The target is a peroxiredoxin-like family protein from Pseudomonadota.

Target sequence: LLIFFRFAGCPACNIALPYYAETLWPVLRARGIPLVALSPQQPDRLVEIKRRHDLPFAVATDRDNQLARLLGISFLPDDRPSPPPAGWIGEVTGTGSWELPQPAVLLLGPGRVVQRLQVSPDWLDRPEADDILAWLR

Starting minibinder: VNLDALSPEEQIRYDWEELKELKRRVREEGLSPEGTYDVFEALGVLDPSYPPETFLRDARENADRMRRLAQ

Here is the predicted structure of the unmutated complex.
Amino acid sequence: LLIFFRFAGCPACNIALPYYAETLWPVLRARGIPLVALSPQQPDRLVEIKRRHDLPFAVATDRDNQLARLLGISFLPDDRPSPPPAGWIGEVTGTGSWELPQPAVLLLGPGRVVQRLQVSPDWLDRPEADDILAWLR
Amino acid sequence: VNLDALSPEEQIRYDWEELKELKRRVREEGLSPEGTYDVFEALGVLDPSYPPETFLRDARENADRMRRLAQ
């Protein structure tokens, strides 16, 4: 199971990942299903969010949004000043890019076949753990 | 120590419910980017590496996207 999140400093991500660690991960672990949370953000910051919340699952970098682009879930904001203002999201993430994944959850089956995908254009919108768990029936 | 009343697990669930309510307020009540920032600040989930100006830009972009998609 893959969870795409925006970046370690995102307030919504700092709410959702601990929620999934409590409500989703114990079931996945009991069933032997791996969980990886993915962000394009540089690894140093991803280590910090994993440590901050004591996340029991892997947190890894989707370098250059490669997976997010292949799945069609990344986005670029319409408002992209050039040159970027100080403190812009590409500086915050360390990517130098405006591109971020939309919040998404992906279930892979055998052979890395996509079995379920939920994606939202709303950075505040994350699926209930029970809705994700319903996929595993 | 403003979190003395809630266990870590209770705080996690509380924050989740507040996030869902925040989503509703933005979508249905037109809560401003500044209002969104205030909610996250009150929950204690703001990160110093994420500047307020950058947050407000991102929040405004999200609200504009959601408004366009609702049409």

All structures and binding changes here were computed, and none was measured in the lab.

Round 1 put lysine in place of Glu9, in the binder's first helix, and had no predicted effect on binding. Both side chains lay against the target's Glu22. Reversing the charge beside an acid might seem an easy gain, but the lysine formed no salt bridge. The starting design remained the current lead.

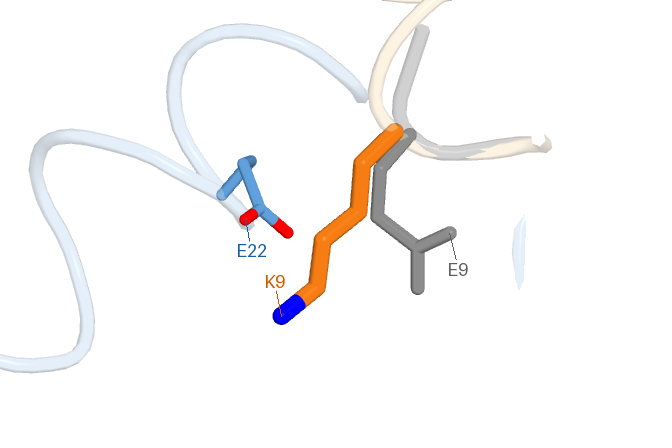
Lysine in place of Glu9 beside target Glu22, with the old side chain gray, the new one orange and the target residue blue. Dashes in these pictures mark polar contacts in a single prediction; the text follows the consensus of the predictions, so the two can differ.

When threonine in place of Leu22 was modeled in round 2, the complex was essentially unaffected. This helix 1 leucine rested on the target's Leu124, which the smaller threonine only grazed, and binder Phe40 lost touch with target Ala12. Those contacts apparently counted for little, and the mutation was not kept.

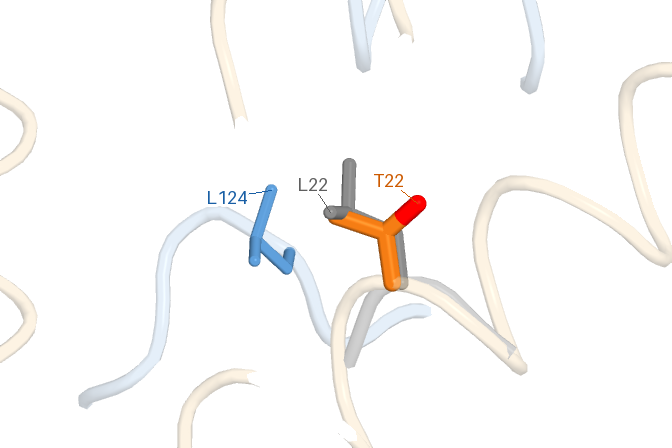
Threonine in place of Leu22, with target Leu124.

Round 3 tried arginine in place of Asp15 in helix 1, which was predicted to bind more tightly and became the current lead. Both residues touched the target's Ile15. Elsewhere, binder Glu61 was no longer close to the like charge of target Asp78, while binder Arg65 left target Phe75. A less negative binder may suit a site with several acids, but the local contacts did not explain the gain.

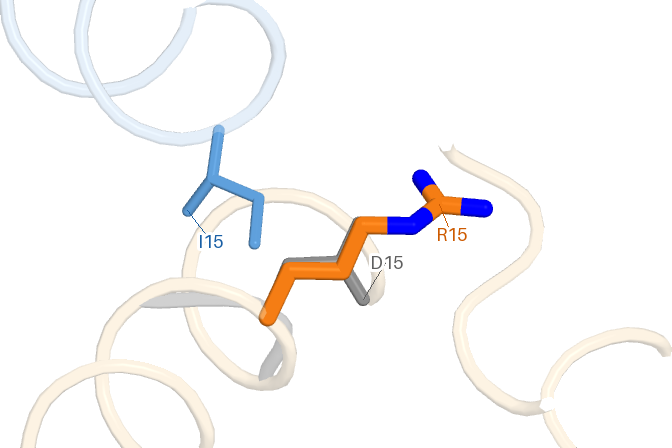
Arginine in place of Asp15, with target Ile15.

In round 4, leucine in place of Asp47 left predicted binding about the same. In the binder loop between helices 2 and 3, the aspartate had touched target Gly9 and formed a salt bridge with target Arg52. Leucine lay against both, and neighboring loop residues picked up the target's Cys10, Pro11 and Val92. Extra packing may have offset the lost bridge. Asp47 stayed.

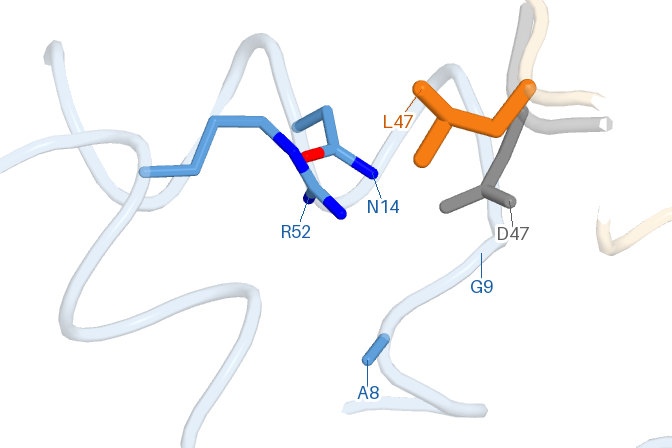
Leucine in place of Asp47, with target Ala8, Gly9, Asn14 and Arg52.

Modeling lysine in place of Tyr50 in round 5 destabilized the complex, so it was dropped. The loop tyrosine had sat against the target's Phe7, Pro11 and Trp123. Lysine gave up that nonpolar patch and ended up near the target's Arg45, another positive charge, while binder Asp47 lost its bridge to target Arg52. Both lost packing and repulsion plausibly contributed.

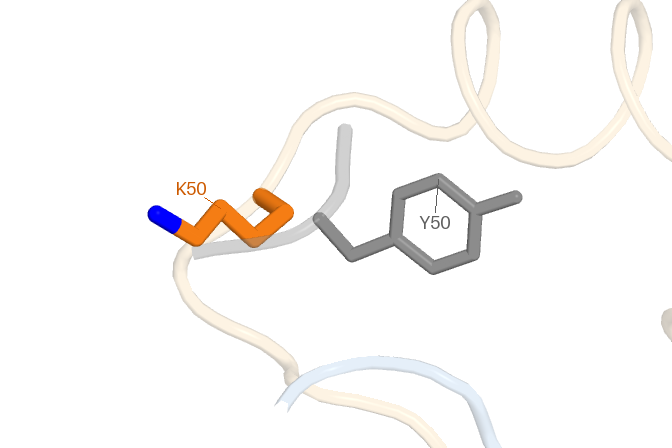
Lysine in place of Tyr50, with the old binder laid onto the new pose and no target residue near enough to draw.

Round 6 combined alanine in place of Lys20, tryptophan in place of Lys23 and phenylalanine in place of Tyr50. The prediction was tighter binding than the current lead, and all three were carried forward.

In helix 1, Ala20 gave up a salt bridge to target Glu128. Trp23 gave up the bridge to target Asp125, but lay across the target's Asp122, Leu124 and Asp125 and hydrogen-bonded to Asp122, which binder Arg27 no longer reached. In the loop, Phe50 kept the target's Phe7 and Pro11 and traded Trp123 for Gly9 and Val92. Aromatic packing may have outweighed the lost salt bridges, though this round could not credit any one mutation.

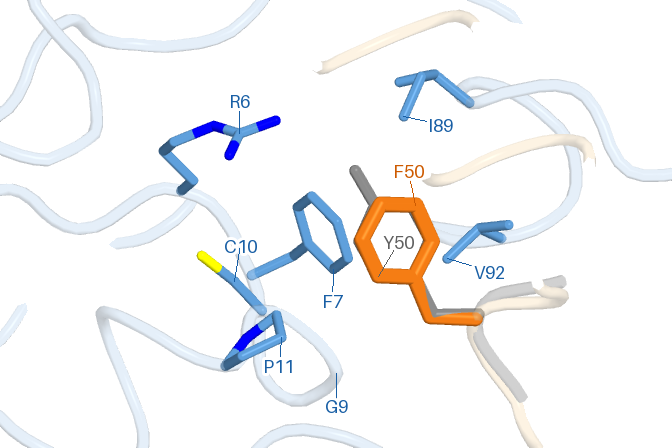
Phenylalanine in place of Tyr50, with target residues including Phe7, Gly9, Pro11 and Val92.

Round 7 changed helix 3, with asparagine in place of Phe55, lysine in place of Arg57 and phenylalanine in place of Arg68. Together they greatly weakened predicted binding and were discarded. Phe55 had covered the target's Pro11 and Trp123, whereas asparagine hardly reached Pro11. Lys57 met target Asp79 and Trp98 instead of Pro85, and Phe68 lost the salt bridge to target Asp78 without finding a steady partner. Losing the Phe55 ring is a plausible cause, but it was not tested alone.

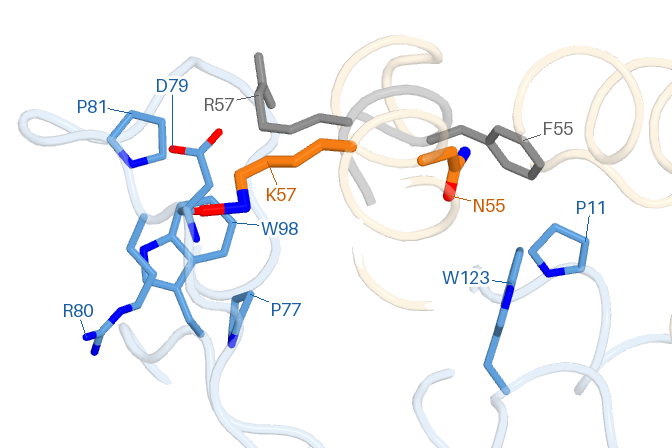
Lysine in place of Arg57 and asparagine in place of Phe55, with target residues including Pro11, Asp79, Trp98 and Trp123.

With arginine in place of Trp23 in round 8, the modeled complex was less stable. Arginine restored a salt bridge to target Asp125 and still touched Leu124, but lacked the ring's packing and hydrogen bond with target Asp122. Even new salt bridges from binder Arg27 and Arg57 did not compensate. Trp23 stayed, and the comparison suggests it contributed to the gain in round 6.

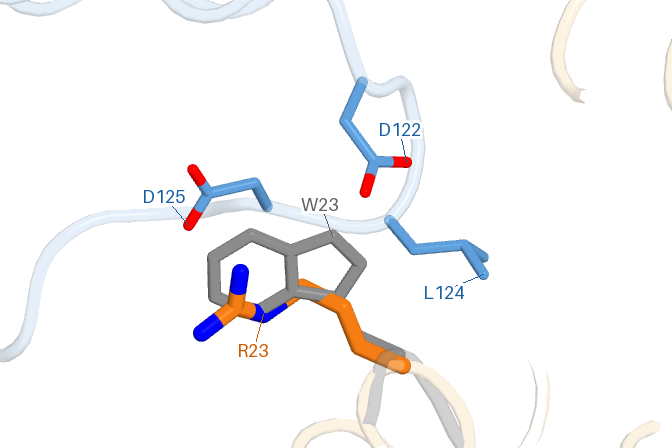
Arginine in place of Trp23, with target Asp122, Leu124 and Asp125.

Round 9, isoleucine in place of Arg15, was predicted to be far looser than the current lead and was not kept. Either side chain touched the target's Ile15, so matching one hydrophobic residue with another was not enough. Binder Arg13 lost target Thr23, and binder Arg57 moved from target Pro85 to a bridge with Asp79, but these shifts did not explain so large a drop.

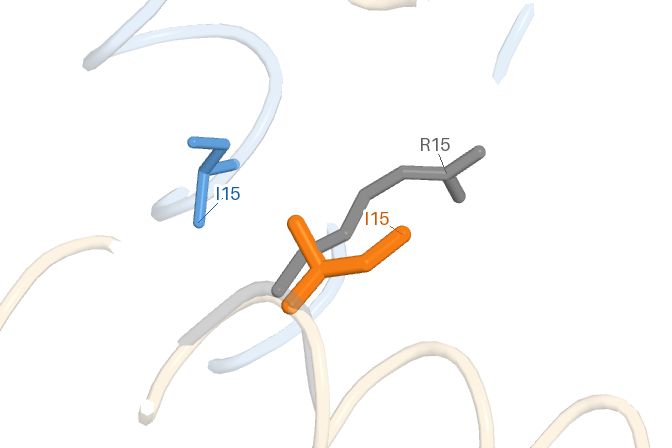
Isoleucine in place of binder Arg15, with the target's own Ile15.

In round 10, aspartate in place of Glu61 improved predicted binding and joined the current lead. In helix 3, the glutamate had touched target Pro77 and hydrogen-bonded to the backbone of Asp78. Aspartate fitted against the target's Pro77, Asp78 and Asp79 and bonded to the backbone of both acids, while binder Arg57 gained a salt bridge to Asp79. The shorter side chain probably placed its carboxylate better for the loop's backbone, despite the nearby negative charge of Asp78.

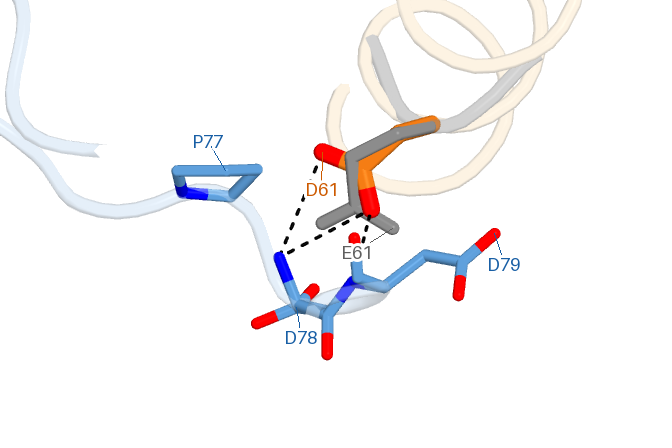
Aspartate in place of Glu61, with target Pro77, Asp78 and Asp79.

When round 11 modeled leucine in place of Val45, the complex was destabilized. Both residues, in the binder's loop, contacted the target's Pro11 and Ile15. Binder Phe50 lost target Val92, although binder Leu19 gained target Leu124. The extra bulk may have nudged the loop, but the contacts gave little evidence. Valine was retained.

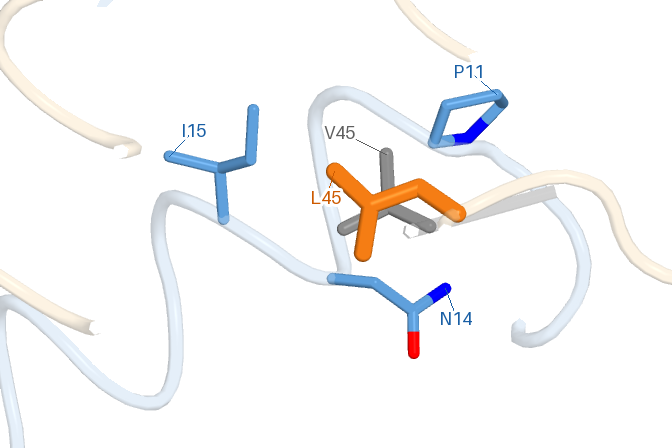
Leucine in place of Val45, with target Pro11, Asn14 and Ile15.

Round 12 put asparagine in place of Asp61, and the prediction came out looser than the current lead. The neutral amide removed the charge conflict with target Asp78, but also lost the packing and backbone hydrogen bond there, keeping those with target Asp79. A carboxylate accepts hydrogen bonds from backbone amides well, which seemingly mattered more than the repulsion. Asp61 stayed.

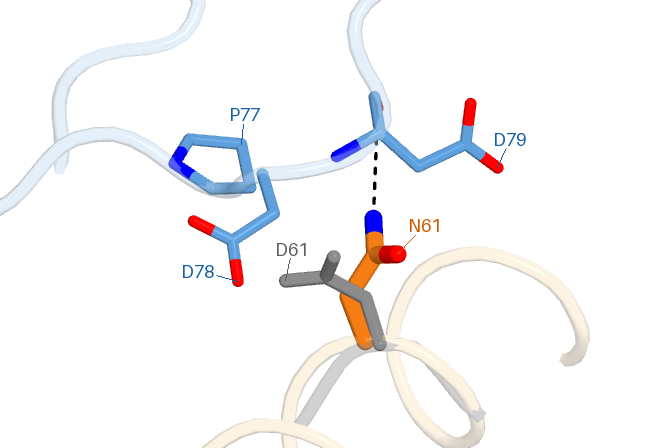
Asparagine in place of Asp61, with target Pro77, Asp78 and Asp79.

Glutamine in place of Asp47, in round 13, made no real difference to predicted binding and was not adopted. It exchanged the salt bridge with target Arg52 for a hydrogen bond, touched target Asn14 and removed a negative charge near target Glu48. Together with the earlier leucine, this suggests that the loop did not depend on that bridge.

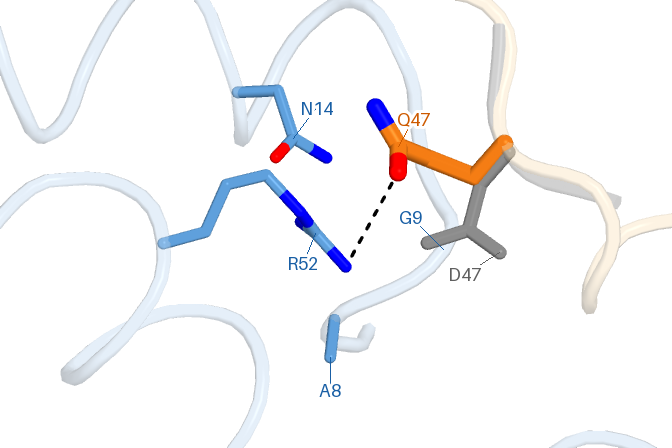
Glutamine in place of Asp47, with target Ala8, Gly9, Asn14 and Arg52.

Round 14 modeled aspartate in place of Glu9, and the complex was about as stable as before. Both acids sat near the negative charge of target Glu22, with aspartate also touching it. As lysine had been neutral too, charge seemed to matter little here. The current lead was unchanged.

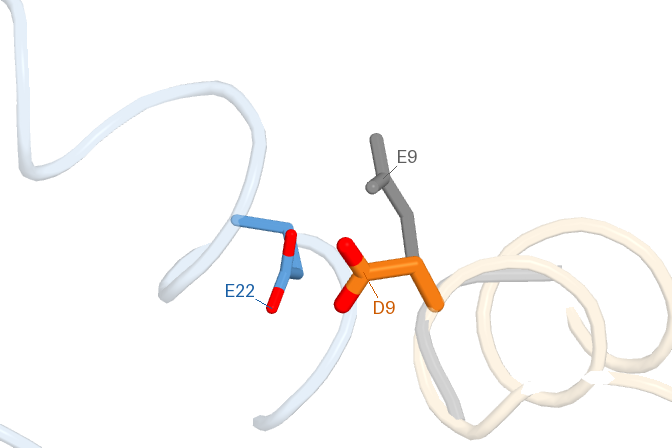
Aspartate in place of Glu9, with target Glu22.

Round 15 brought alanine in place of Glu9, glycine in place of Asp61 and tyrosine in place of Asn62. The set was predicted to bind far more loosely and was dropped. Ala9 only brushed target Glu22, and Gly61 lost the hold on the target's Pro77 to Asp79 stretch. Asn62 had touched target Trp123, and tyrosine added the target's Phe75, Pro121 and Asp122, plus a hydrogen bond to Arg6. Glycine may also have loosened helix 3, but the blame could not be divided.

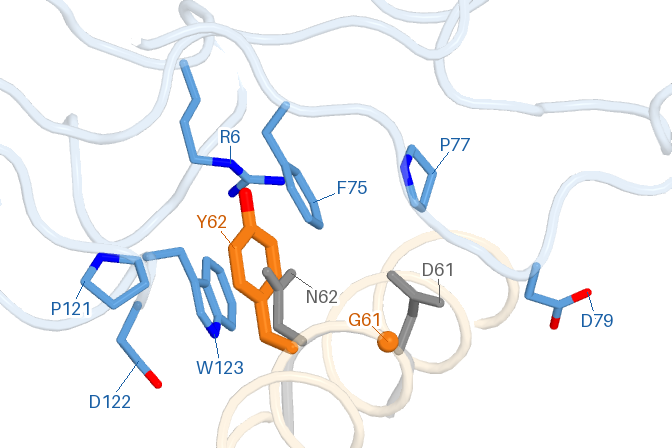
Tyrosine in place of Asn62 and glycine in place of Asp61, with target residues including Arg6, Phe75, Pro77, Asp79 and Trp123.

In round 16, phenylalanine in place of Asn62 sharply weakened predicted binding. The ring kept target Trp123 and reached target Phe75, but binder Arg65 shifted from Phe75 to the target's Leu76 and Asp78, and binder Asp61 lost its packing with target Asp79. A large ring here may disturb how helix 3 sits, which would also fit the tyrosine result. Asn62 was kept.

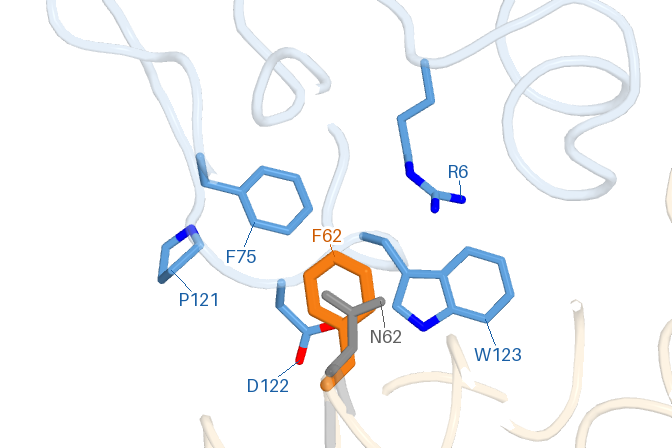
Phenylalanine in place of Asn62, with target Arg6, Phe75, Pro121, Asp122 and Trp123.

Modeling lysine in place of Phe40 in round 17 strongly destabilized the complex, and the mutation was rejected. From helix 2, the phenylalanine had spanned the target's Pro11, Ala12, Ile15, Trp123 and Leu124. The variant could not be placed reliably on the target, so its contacts are unknown. Burying a charge in that hydrophobic patch was probably too costly.

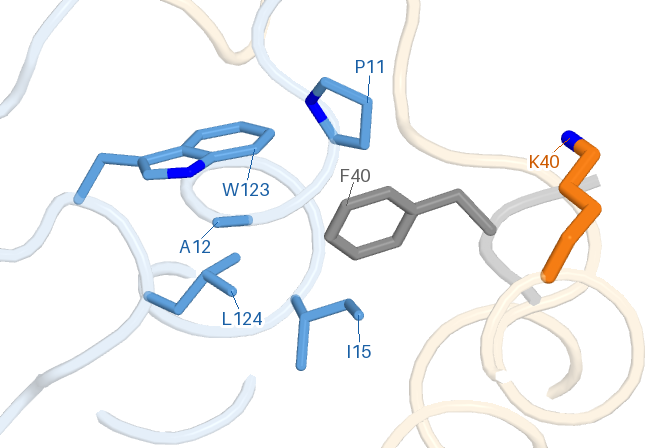
Lysine in place of Phe40, laid onto the earlier design's pose, with target Pro11, Ala12, Ile15, Trp123 and Leu124.

Round 18, lysine in place of Thr54, was computed to be far looser than the current lead. In helix 3, threonine had hydrogen-bonded to the backbone of target Gly87 and nestled against Gly87, Trp88 and Ile89. Lysine only touched Gly87, without the hydrogen bond. A long, flexible side chain apparently could not reproduce that close fit, so Thr54 stayed.

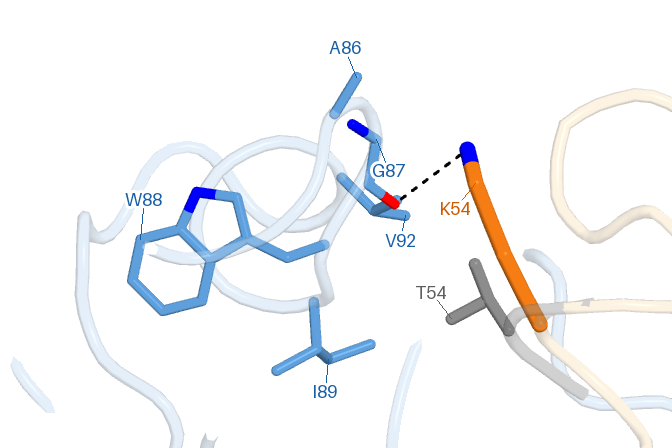
Lysine in place of Thr54, with target Ala86, Gly87, Trp88, Ile89 and Val92.

In round 19, phenylalanine in place of Leu46 greatly weakened predicted binding and was not kept. The loop leucine had scarcely reached target Pro11, whereas the ring rested against it, and binder Asn62 gained a hydrogen bond to target Asp122. These added contacts did not explain the loss. The ring may have strained the binder's own packing.

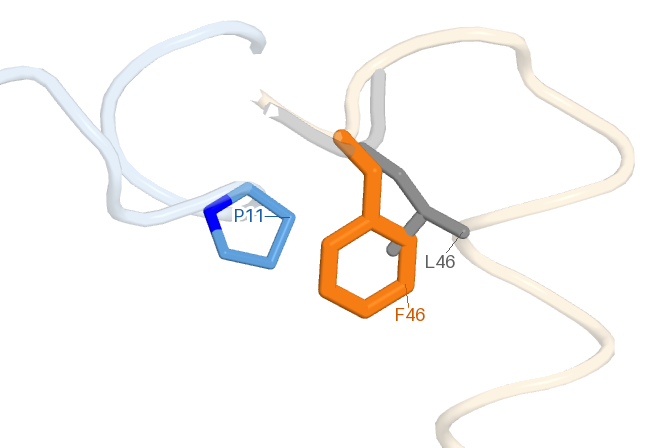
Phenylalanine in place of Leu46, with target Pro11.

The best design overall was the one from round 10, carrying Arg15, Ala20, Trp23, Phe50 and Asp61. It was predicted to bind far better than the start, with a confidently modeled interface.

Final sequence: VNLDALSPEEQIRYRWEELAELWRRVREEGLSPEGTYDVFEALGVLDPSFPPETFLRDARDNADRMRRLAQ

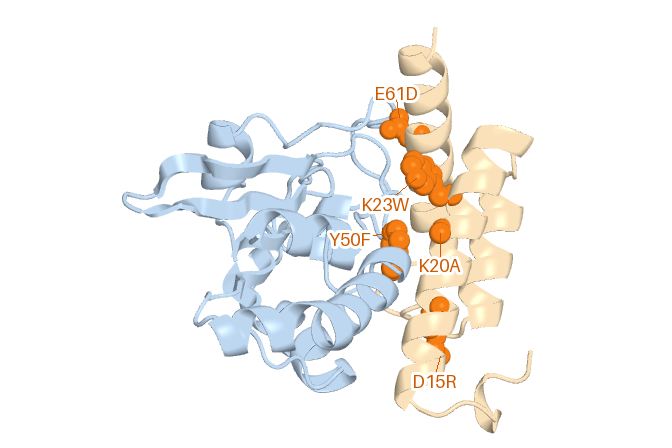
The whole final complex, with the target pale blue, the binder pale orange and side chains that differ from the start as orange spheres.

For this target, the predictions favor hydrophobic cover over its Pro11, Ala12, Ile15, Trp123 and Leu124. Binder Phe40 appeared central, supported by valine at 45, leucine at 46, an aromatic ring at 50 and probably Phe55. Binder Trp16 also made broad contact but was never varied. At binder position 23, tryptophan lying along the target's Asp122 to Asp125 loop was favored over a salt-bridging arginine. At position 15, arginine beat both aspartate and isoleucine, for reasons the contacts did not reveal.

Around that patch, the predictions favor short polar side chains that hydrogen-bond to the target's backbone: binder Thr54 to Gly87, and binder Asp61 to Asp78 and Asp79. They disfavor lysine at binder positions 40, 50 and 54, and extra bulk at 45, 46 and 62, even where it adds contacts. Binder positions 9, 22 and 47 tolerated the single mutations tried and look like the freest places to vary.